The chemical problem at this site is to match a surface where greasy and polar groups lie side by side. The target, a head-tail adaptor protein from the Terrabacteria group, presents strands, loops and a helical segment that mix hydrophobic side chains with amides, charges and exposed backbone. A binder has to cover the nonpolar parts without burying polar groups that lack a partner.

Target sequence: MFPSSPNIRLTLLKITLVKDEIGNQGYGFISKKEVIGISKSVTSKEYYESKKNEYKVDMALKVQSFLYDGSKYAIIDDLIYQIERTYLQGQFLELYLMEIKMKVSDIHGYIE

The starting design is a 76-residue minibinder that meets the target with its strands.

Starting sequence: SIPEIIKKILELYPGLKVVQVDIDGNITFIAFIDEDGEPKQLFFQVDEDGHVEVVLLGLNVDKDEVIEIIKEVLNQ

A model of the two together, with the target as the first chain:
């Protein structure tokens, strides 16, 4: 019996800051793009870099570099992650992700 | 071989063009574009027992046909 496949379906997400009618900041939807990536472990170098630069890496994965569109966020299993760092390794782009509290329902104009 | 798998897929779906092929162990990713320039993706993995897993993103193809192509080529 084999463990689950390491493939990850993620949605690259572009959003912008918007203000509502009373001046509160929120998020506006721009675009989304689904891709299939592959999970990877966080190296000790990347772990050290994250601590040194005071950010947290919750997940690392890689996607085919052709498919990356510069998005700053990704949706995986209905959770939103910020893409803290990208690193080109051959033809794969490594993505280092931090889960954030924003929910899809917080994004104005989001289209399923 | 992976070039043979790609060739057989393109014979069935001649409107696709391959943009990027990446291999990571027993996993293969193939990025295509269609005639409209829309990106499509095929992922497949072959385990130690010869089982084939296929995941398609954006491709309107018969998954079972793709699995059979992969099995056929690997049986050579």
């Amino acid at each position: 019996m084999f463990p689950s496949s390491p493939n990850i379906r993620l949605t690259l997400l572009k959003i912008t800051l918007v203000k509502d009618e009373i001046g509160n900041q929120g998020y506006g939807f721009i675009s989304k793009k689904e891709v299939i990536g592959i999970s990877k472990s966080v190296t000790s170098k990347e772990y050290y870099e994250s601590k040194k630069n005071e950010y947290k890496v919750d997940m690392a994965l890689k996607v085919q570099s052709f498919l990356y569109d510069g998005s700053k966020y990704a949706i995986i299993d209905d959770l939103i992650y910020q893409i803290e760092r990208t690193y080109l390794q051959g033809q794969f782009l490594e993505l280092y992700l931090m889960e954030i509290k924003m929910k899809v329902s917080d994004i104005h104009g989001y289209i399923e | 071989s992976i070039p043979e798998i790609i060739k057989k897929i393109l014979e069935l779906y001649p409107g696709l063009k391959v943009v990027q092929v990446d291999i990571d162990g027993n996993i293969t990713f193939i990025a295509f574009i269609d005639e409209d320039g829309e990106p499509k993706q095929l992922f497949f993995q072959v385990d130690e027992d010869g089982h084939v897993e296929v995941v398609l993103l954006g491709l309107n193809v018969d998954k079972d046909e793709v699995i059979e192509i992969i099995k056929e080529v690997l049986n050579q």

All structures and binding outcomes here are computational predictions, not measurements.

## Round 1: Q41V

Q41V ranks worse than the starting design, which remains the current lead. On binder strand 3, Q41 hydrogen-bonds to target Q64 and the backbone of target I36, while packing against I36 and L67. Valine is shorter and cannot make side-chain hydrogen bonds. Their loss is a likely cause, although the variant has no reliable modelled pose to inspect.

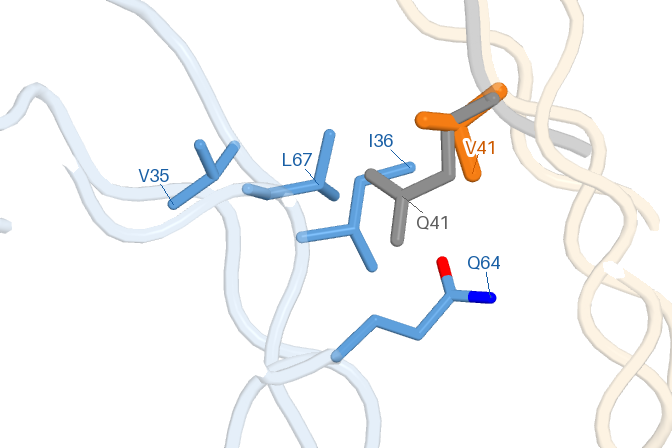
Q41V beside target V35, I36, Q64 and L67, with the old side chain in gray, the new one in orange and target residues in blue. These views use one predicted model apiece and draw its polar contacts as dashes; the text counts only contacts that most of the models share.

## Round 2: K7R

K7R leaves the ranking about where it is and is not kept. Neither lysine nor arginine holds a contact with the target from this spot on binder helix 1. Elsewhere, binder P39 comes to rest against target K33, with no evident benefit.

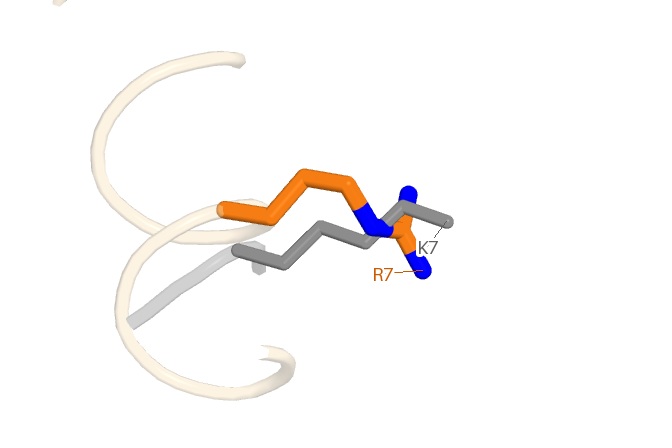
K7R, with no target residue near enough to be drawn.

## Round 3: I30V/D62S

I30V/D62S ranks about level with the current lead, so both mutations are dropped. Binder position 30, on strand 2, only grazes target Q64 with either side chain. Binder position 62 lies in a loop and makes no lasting target contact before or after.

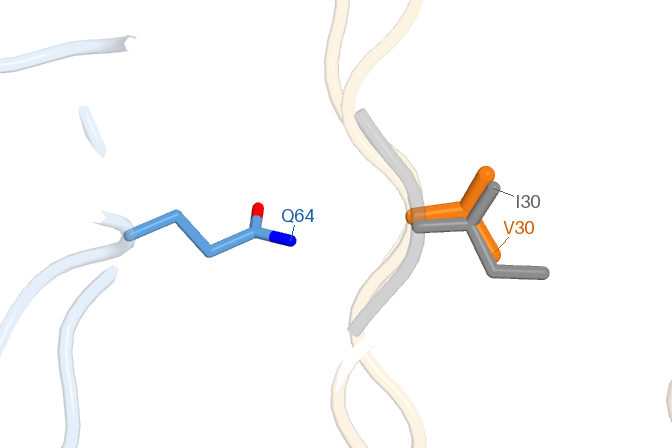
I30V beside target Q64.

## Round 4: V19I

With V19I the rank is essentially unchanged, and valine stays. Both residues pack against target F66 from binder strand 1. The aromatic ring seems to accept either branched side chain, with nothing gained from the extra carbon.

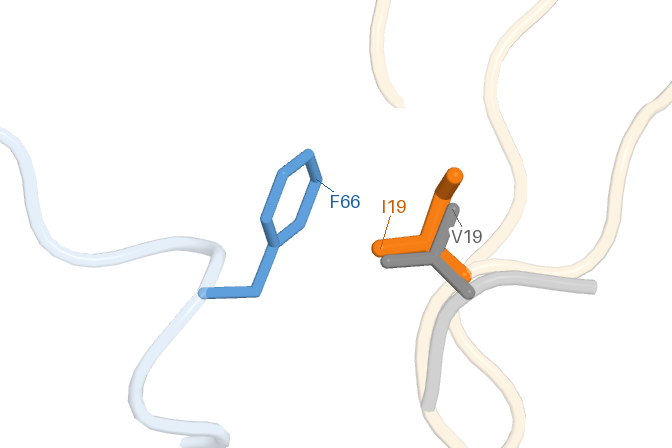
V19I next to target F66.

## Round 5: L57M

L57M roughly ties with the current lead and is set aside. On binder strand 4, leucine lies across target E34, V35 and I36. Methionine keeps these contacts and also reaches target R9, while binder P39 meets target K33. The broader contact does not translate into a better rank.

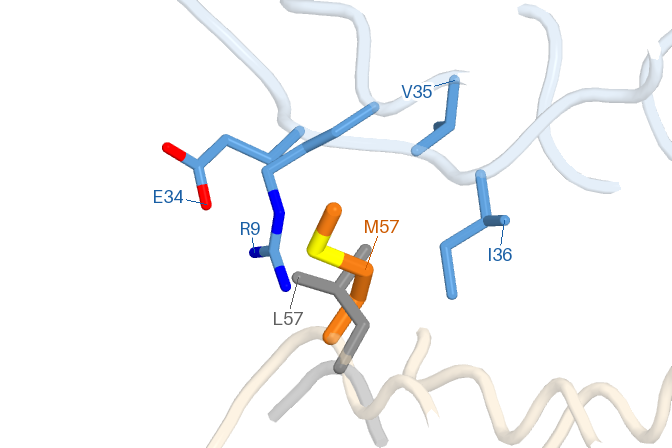
L57M with target R9, E34, V35 and I36.

## Round 6: E48P

E48P makes no real difference to the ranking and is not retained. Proline removes a charge and restricts the backbone of this binder loop, but neither residue engages the target steadily.

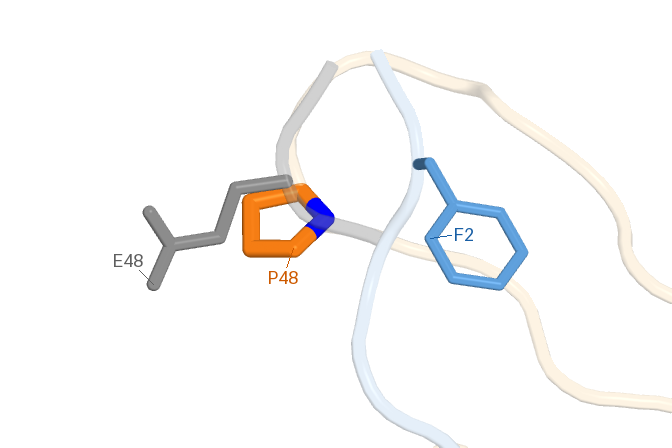
E48P shown with target F2.

## Round 7: Q20N/A31K/L56Y

Q20N/A31K/L56Y ranks worse and is discarded. In the current lead, Q20 on binder strand 1 makes a backbone hydrogen bond with target Q64, bonds to the backbone of target F66 and Q91, and packs against Q91. Binder A31 (strand 2) and L56 (strand 4) merely brush target Q64 and R9, respectively.

The variant cannot be placed on the target with confidence. Asparagine may be too short to preserve the glutamine's bonds, or lysine and tyrosine may crowd the interface, but these effects cannot be separated.

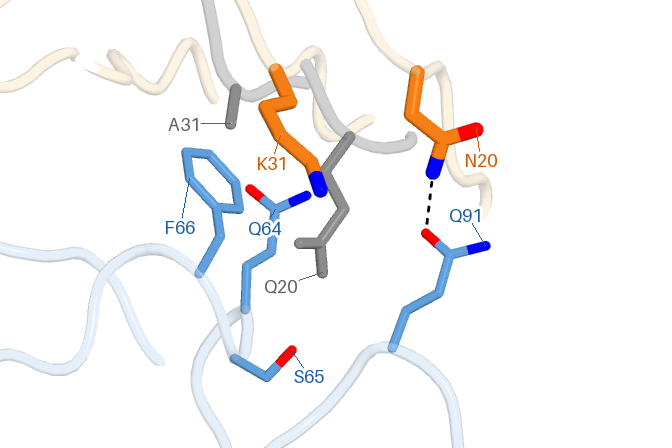
Q20N and A31K near target Q64, S65, F66 and Q91.

## Round 8: D22M/E48Y/L56Q

D22M/E48Y/L56Q comes out about even, leaving the current lead in place. On binder strand 1, D22 hydrogen-bonds to target Q64 and Q91 and touches F92, whereas methionine packs against target V63, Q64 and F92. Binder Q56 gains a backbone hydrogen bond to target R9, and loop position 48 still has no steady partner.

Nearby, binder Q20 adds a hydrogen bond to target S65 and packing on F66, while binder V21 loses its backbone bond to target Q91. Gains and losses may cancel, but the aspartate's hydrogen bonds appear replaceable.

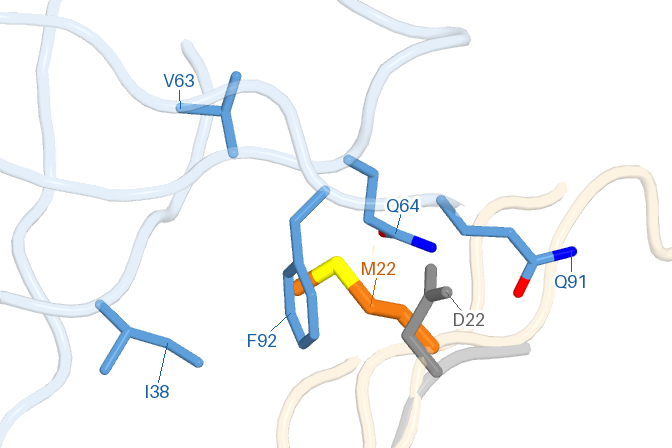
D22M among target I38, V63, Q64, Q91 and F92.

## Round 9: Q41Y

Q41Y ranks worse than the current lead, so glutamine stays. No dependable pose emerges for the variant. Tyrosine can hydrogen-bond, but its rigid ring probably cannot reproduce the amide's links to target Q64 and the I36 backbone. With valine also worse, the position seems to need glutamine's particular reach and polarity.

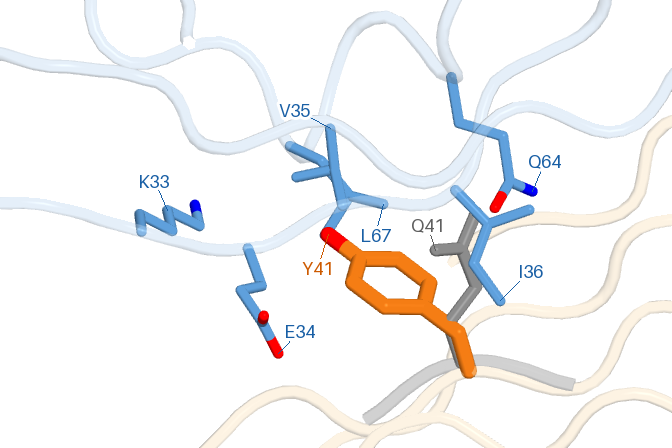
Q41Y laid onto the earlier design's pose, with target K33, E34, V35, I36, Q64 and L67.

## Round 10: F29Y/F43R

The pair F29Y/F43R ranks worse and is not carried forward. Binder F29, on strand 2, covers target I36, G37, I38 and Q64 and makes a backbone hydrogen bond to Q64. Binder F43, on strand 3, rests against target N7 and I36. Both mutations bring polar groups to the hydrophobic patch around I36, which could be costly, but the variant's pose is uncertain and neither can be blamed alone.

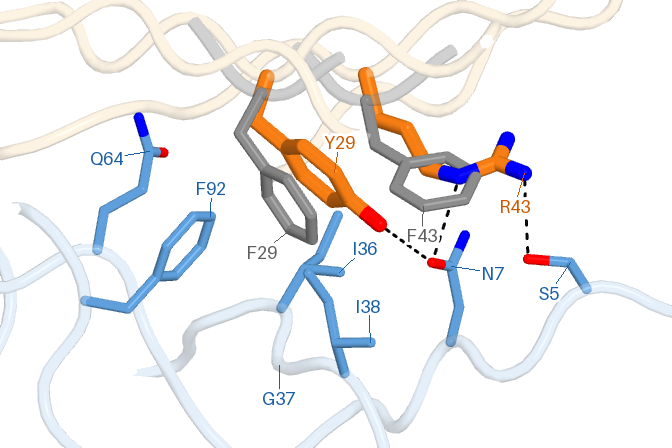
F29Y and F43R with target N7, I36, G37, I38 and Q64 among the residues drawn.

## Round 11: D47I/E48N

D47I/E48N hardly moves the ranking and is dropped. On binder strand 3, D47 touches target F2, a contact that isoleucine does not keep. Binder loop position 48 remains unengaged. The F2 contact therefore seems to count for little.

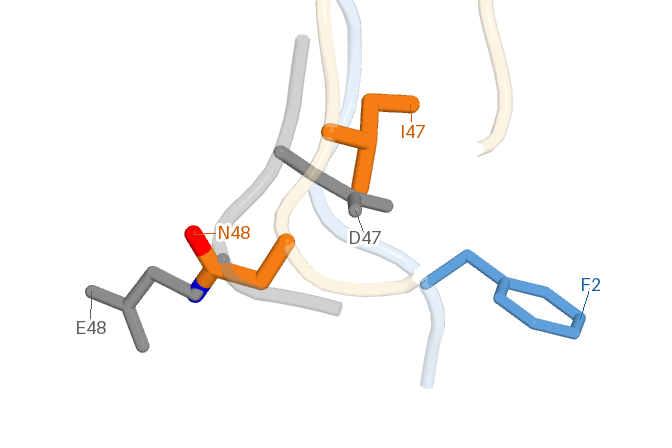
D47I and E48N shown with target F2.

## Round 12: I27E/E53Q

I27E/E53Q ranks better and becomes the current lead. On binder strand 2, position 27 exchanges packing against target P6 for hydrogen bonds to target S5 and N7, both suitable donors for a carboxylate. On strand 4, binder E53 only skims those same polar residues, and Q53 has no steady contact in this model.

Binder Q20, A31 and P39 gain packing against target Q64, L67 and F66, respectively. Meanwhile, binder V21 loses its backbone bond to target Q91, binder D24 its salt bridge to target K62, and binder F29 its contact with target G37. The improvement could come from the new hydrogen bonds, the removal of charge at position 53 or these wider shifts.

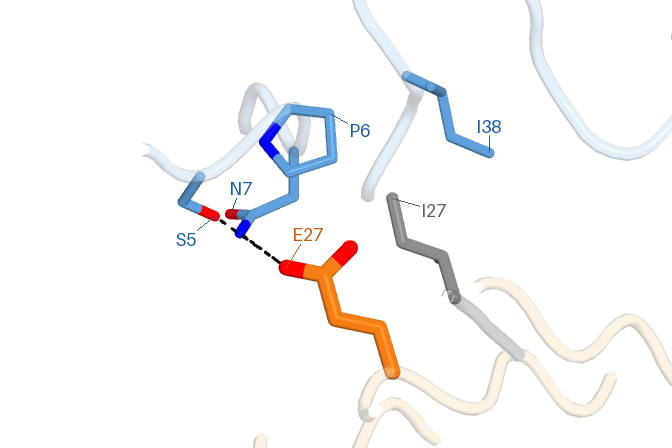
I27E beside target S5, P6, N7 and I38.

## Round 13: Q20L/D22W/P39Y

Q20L/D22W/P39Y ranks far worse, and the current lead stands. Leucine cannot make the side-chain hydrogen bonds from binder Q20 to the backbone of target F66 and Q91. Tryptophan puts a large ring where binder D22 meets target Q64, Q91 and F92, and tyrosine replaces a strand 3 proline resting on target F66. Lost bonds and crowding are both plausible, but there is no trustworthy pose to distinguish them.

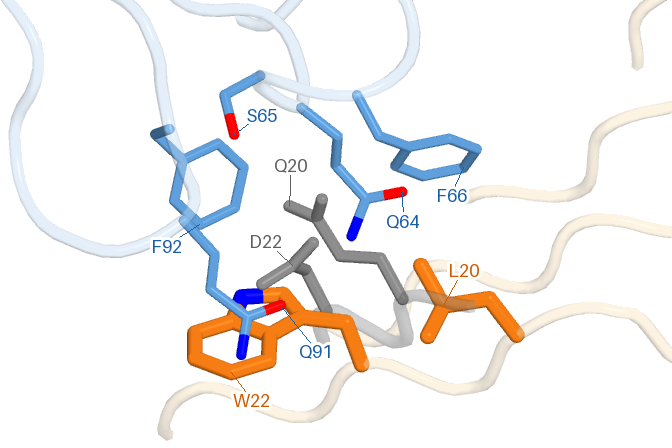
Q20L and D22W with target Q64, S65, F66, Q91 and F92.

## Round 14: D22L/Q41F

D22L/Q41F ranks far worse and is rejected. The variant has no convincing pose, and its new side chains cannot supply the hydrogen bonds from binder D22 to target Q64 and Q91, or from binder Q41 to target Q64 and the I36 backbone. The earlier single mutations at position 41 make Q41F the stronger suspect, though D22L may contribute.

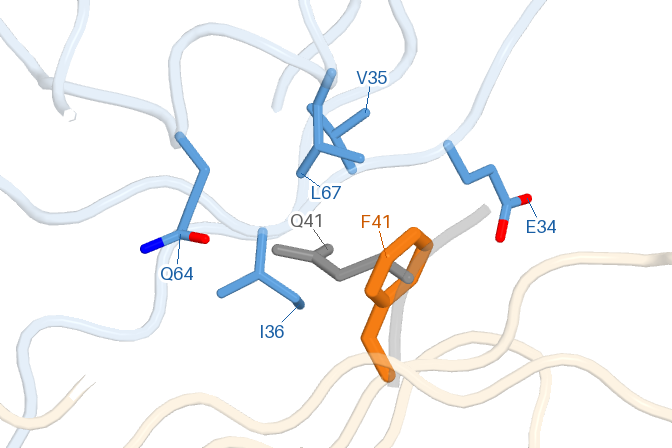
Q41F near target E34, V35, I36, Q64 and L67.

## Round 15: D22A

D22A ranks better and takes over as the current lead. Alanine gives up the hydrogen bonds to target Q64 and Q91 and simply packs against them and F92. Binder Q20 gains hydrogen bonds to target S65, including its backbone, and trades packing on Q64 for F66. Binder E27 loses its bonds to target S5 and N7, so these appear dispensable.

A small neutral residue may avoid the cost of partly burying a charge while leaving its neighbours room. Methionine also removes the charge but brings no net gain alongside other mutations in round 8, so size may matter too.

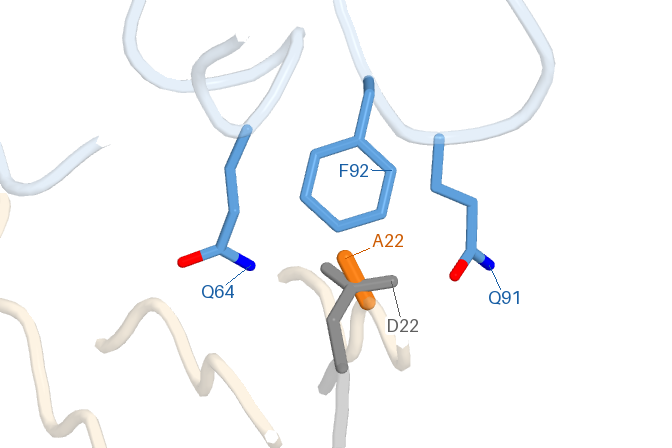
D22A beside target Q64, Q91 and F92.

## Round 16: F29L

With F29L the design ranks far better, and the mutation joins the current lead. Going into this round, binder F29 touches target I36, G37, I38, Q64 and F92. Leucine retains I36, I38 and Q64, along with the backbone hydrogen bond to Q64.

Elsewhere, binder Q20 regains packing on target Q64, binder D24 packs against target K62, and binder L56 forms a backbone hydrogen bond to target R9. A reasonable inference is that a smaller side chain, still hydrophobic, lets the whole sheet sit more snugly.

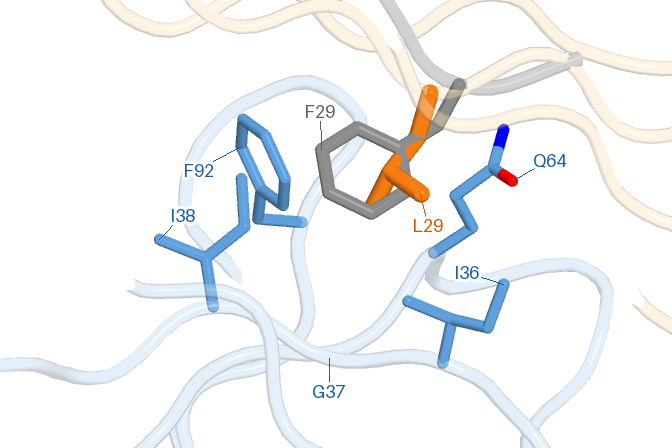
F29L with target I36, G37, I38, Q64 and F92.

## Round 17: Y13D/E27I/P39E

Y13D/E27I/P39E ranks better, and all three mutations are carried forward. Binder P39 is only in glancing contact with target K33 and L67, whereas glutamate forms a salt bridge with K33 and packs against L67. Binder position 27 returns to isoleucine and keeps its packing on target P6 and I38, nonpolar partners that should suit a hydrocarbon side chain. Binder loop position 13 has no stable target contact either way. The salt bridge is an attractive explanation, but no variant isolates it.

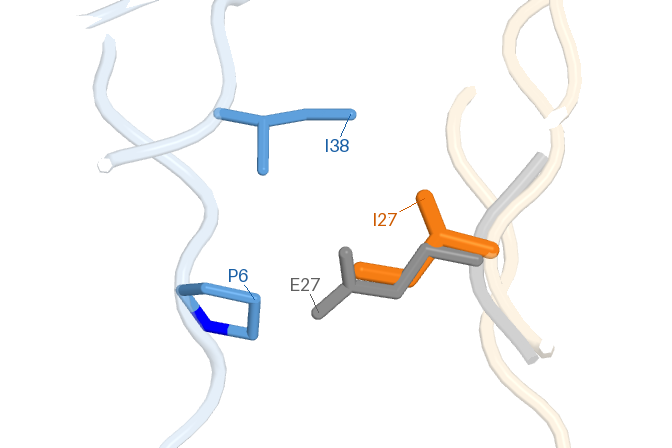
E27I next to target P6 and I38.

## Round 18: Q53Y/L57Y

Q53Y/L57Y ranks worse and is not adopted. Both positions lie on binder strand 4. In the current lead, Q53 hydrogen-bonds to target S5, while tyrosine there finds no steady partner. Binder Y57 keeps the leucine's contacts with target E34 and I36 but loses V35. Either loss could account for the drop.

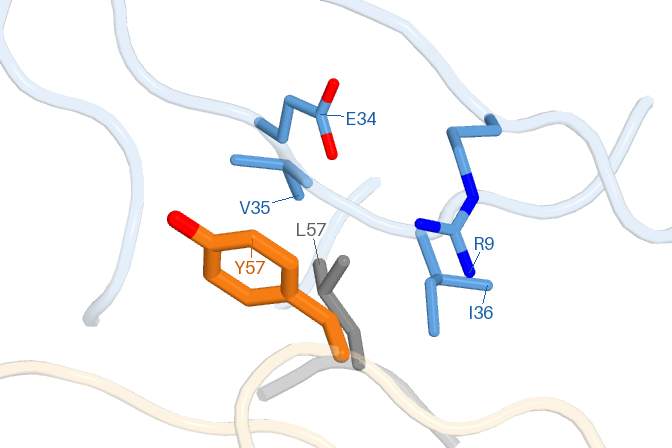
L57Y with target R9, E34, V35 and I36.

## The final design

The best design overall is the round 17 variant. It differs from the start by Y13D/D22A/F29L/P39E/E53Q, ranks far better than the start, and has a confidently predicted interface.

Final sequence: SIPEIIKKILELDPGLKVVQVAIDGNITLIAFIDEDGEEKQLFFQVDEDGHVQVVLLGLNVDKDEVIEIIKEVLNQ

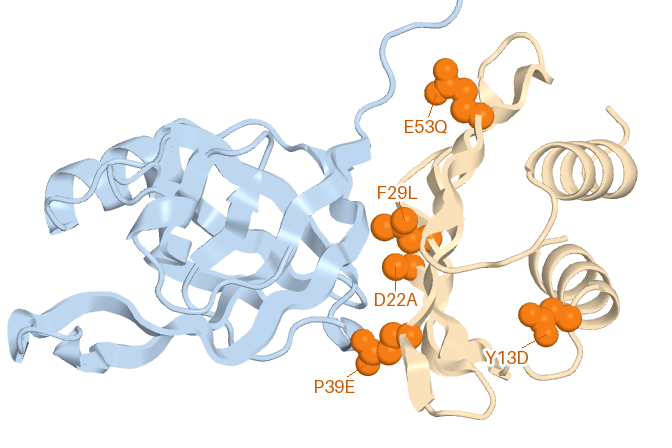
The whole final complex, with the target in pale blue, the binder in pale orange and the side chains that differ from the start as orange spheres.

## What this target wants

The predictions favor glutamine at binder positions 20 and 41. Q20 hydrogen-bonds along target Q64, S65 and F66 and to Q91, while Q41 links target Q64 with the I36 backbone. The evidence is firmer for Q41, since Q20 is only changed together with other residues.

Around these amides, they favor nonpolar side chains of modest size, most clearly leucine at binder position 29 against target I36 and I38, and alanine at 22 against target Q64, Q91 and F92. Binder F43, V55 and L57 complete the cover over target I36, and binder I27 meets target P6 and I38. Methionine is tolerated at 57, and either valine or isoleucine at 19 suits target F66. In the best model, binder E39 and D24 pair with target K33 and K62, and binder Q53 bonds to target S5, though their separate contributions are unresolved.

The predictions argue against valine or an aromatic ring at binder position 41. Less certainly, because the mutations come in groups, they also disfavor replacing Q20, putting tryptophan at 22, adding polar groups at 29 and 43, and placing tyrosines at 53 and 57. The mutations tried at binder positions 7, 30, 47, 48 and 62 offer no predicted gain in binding.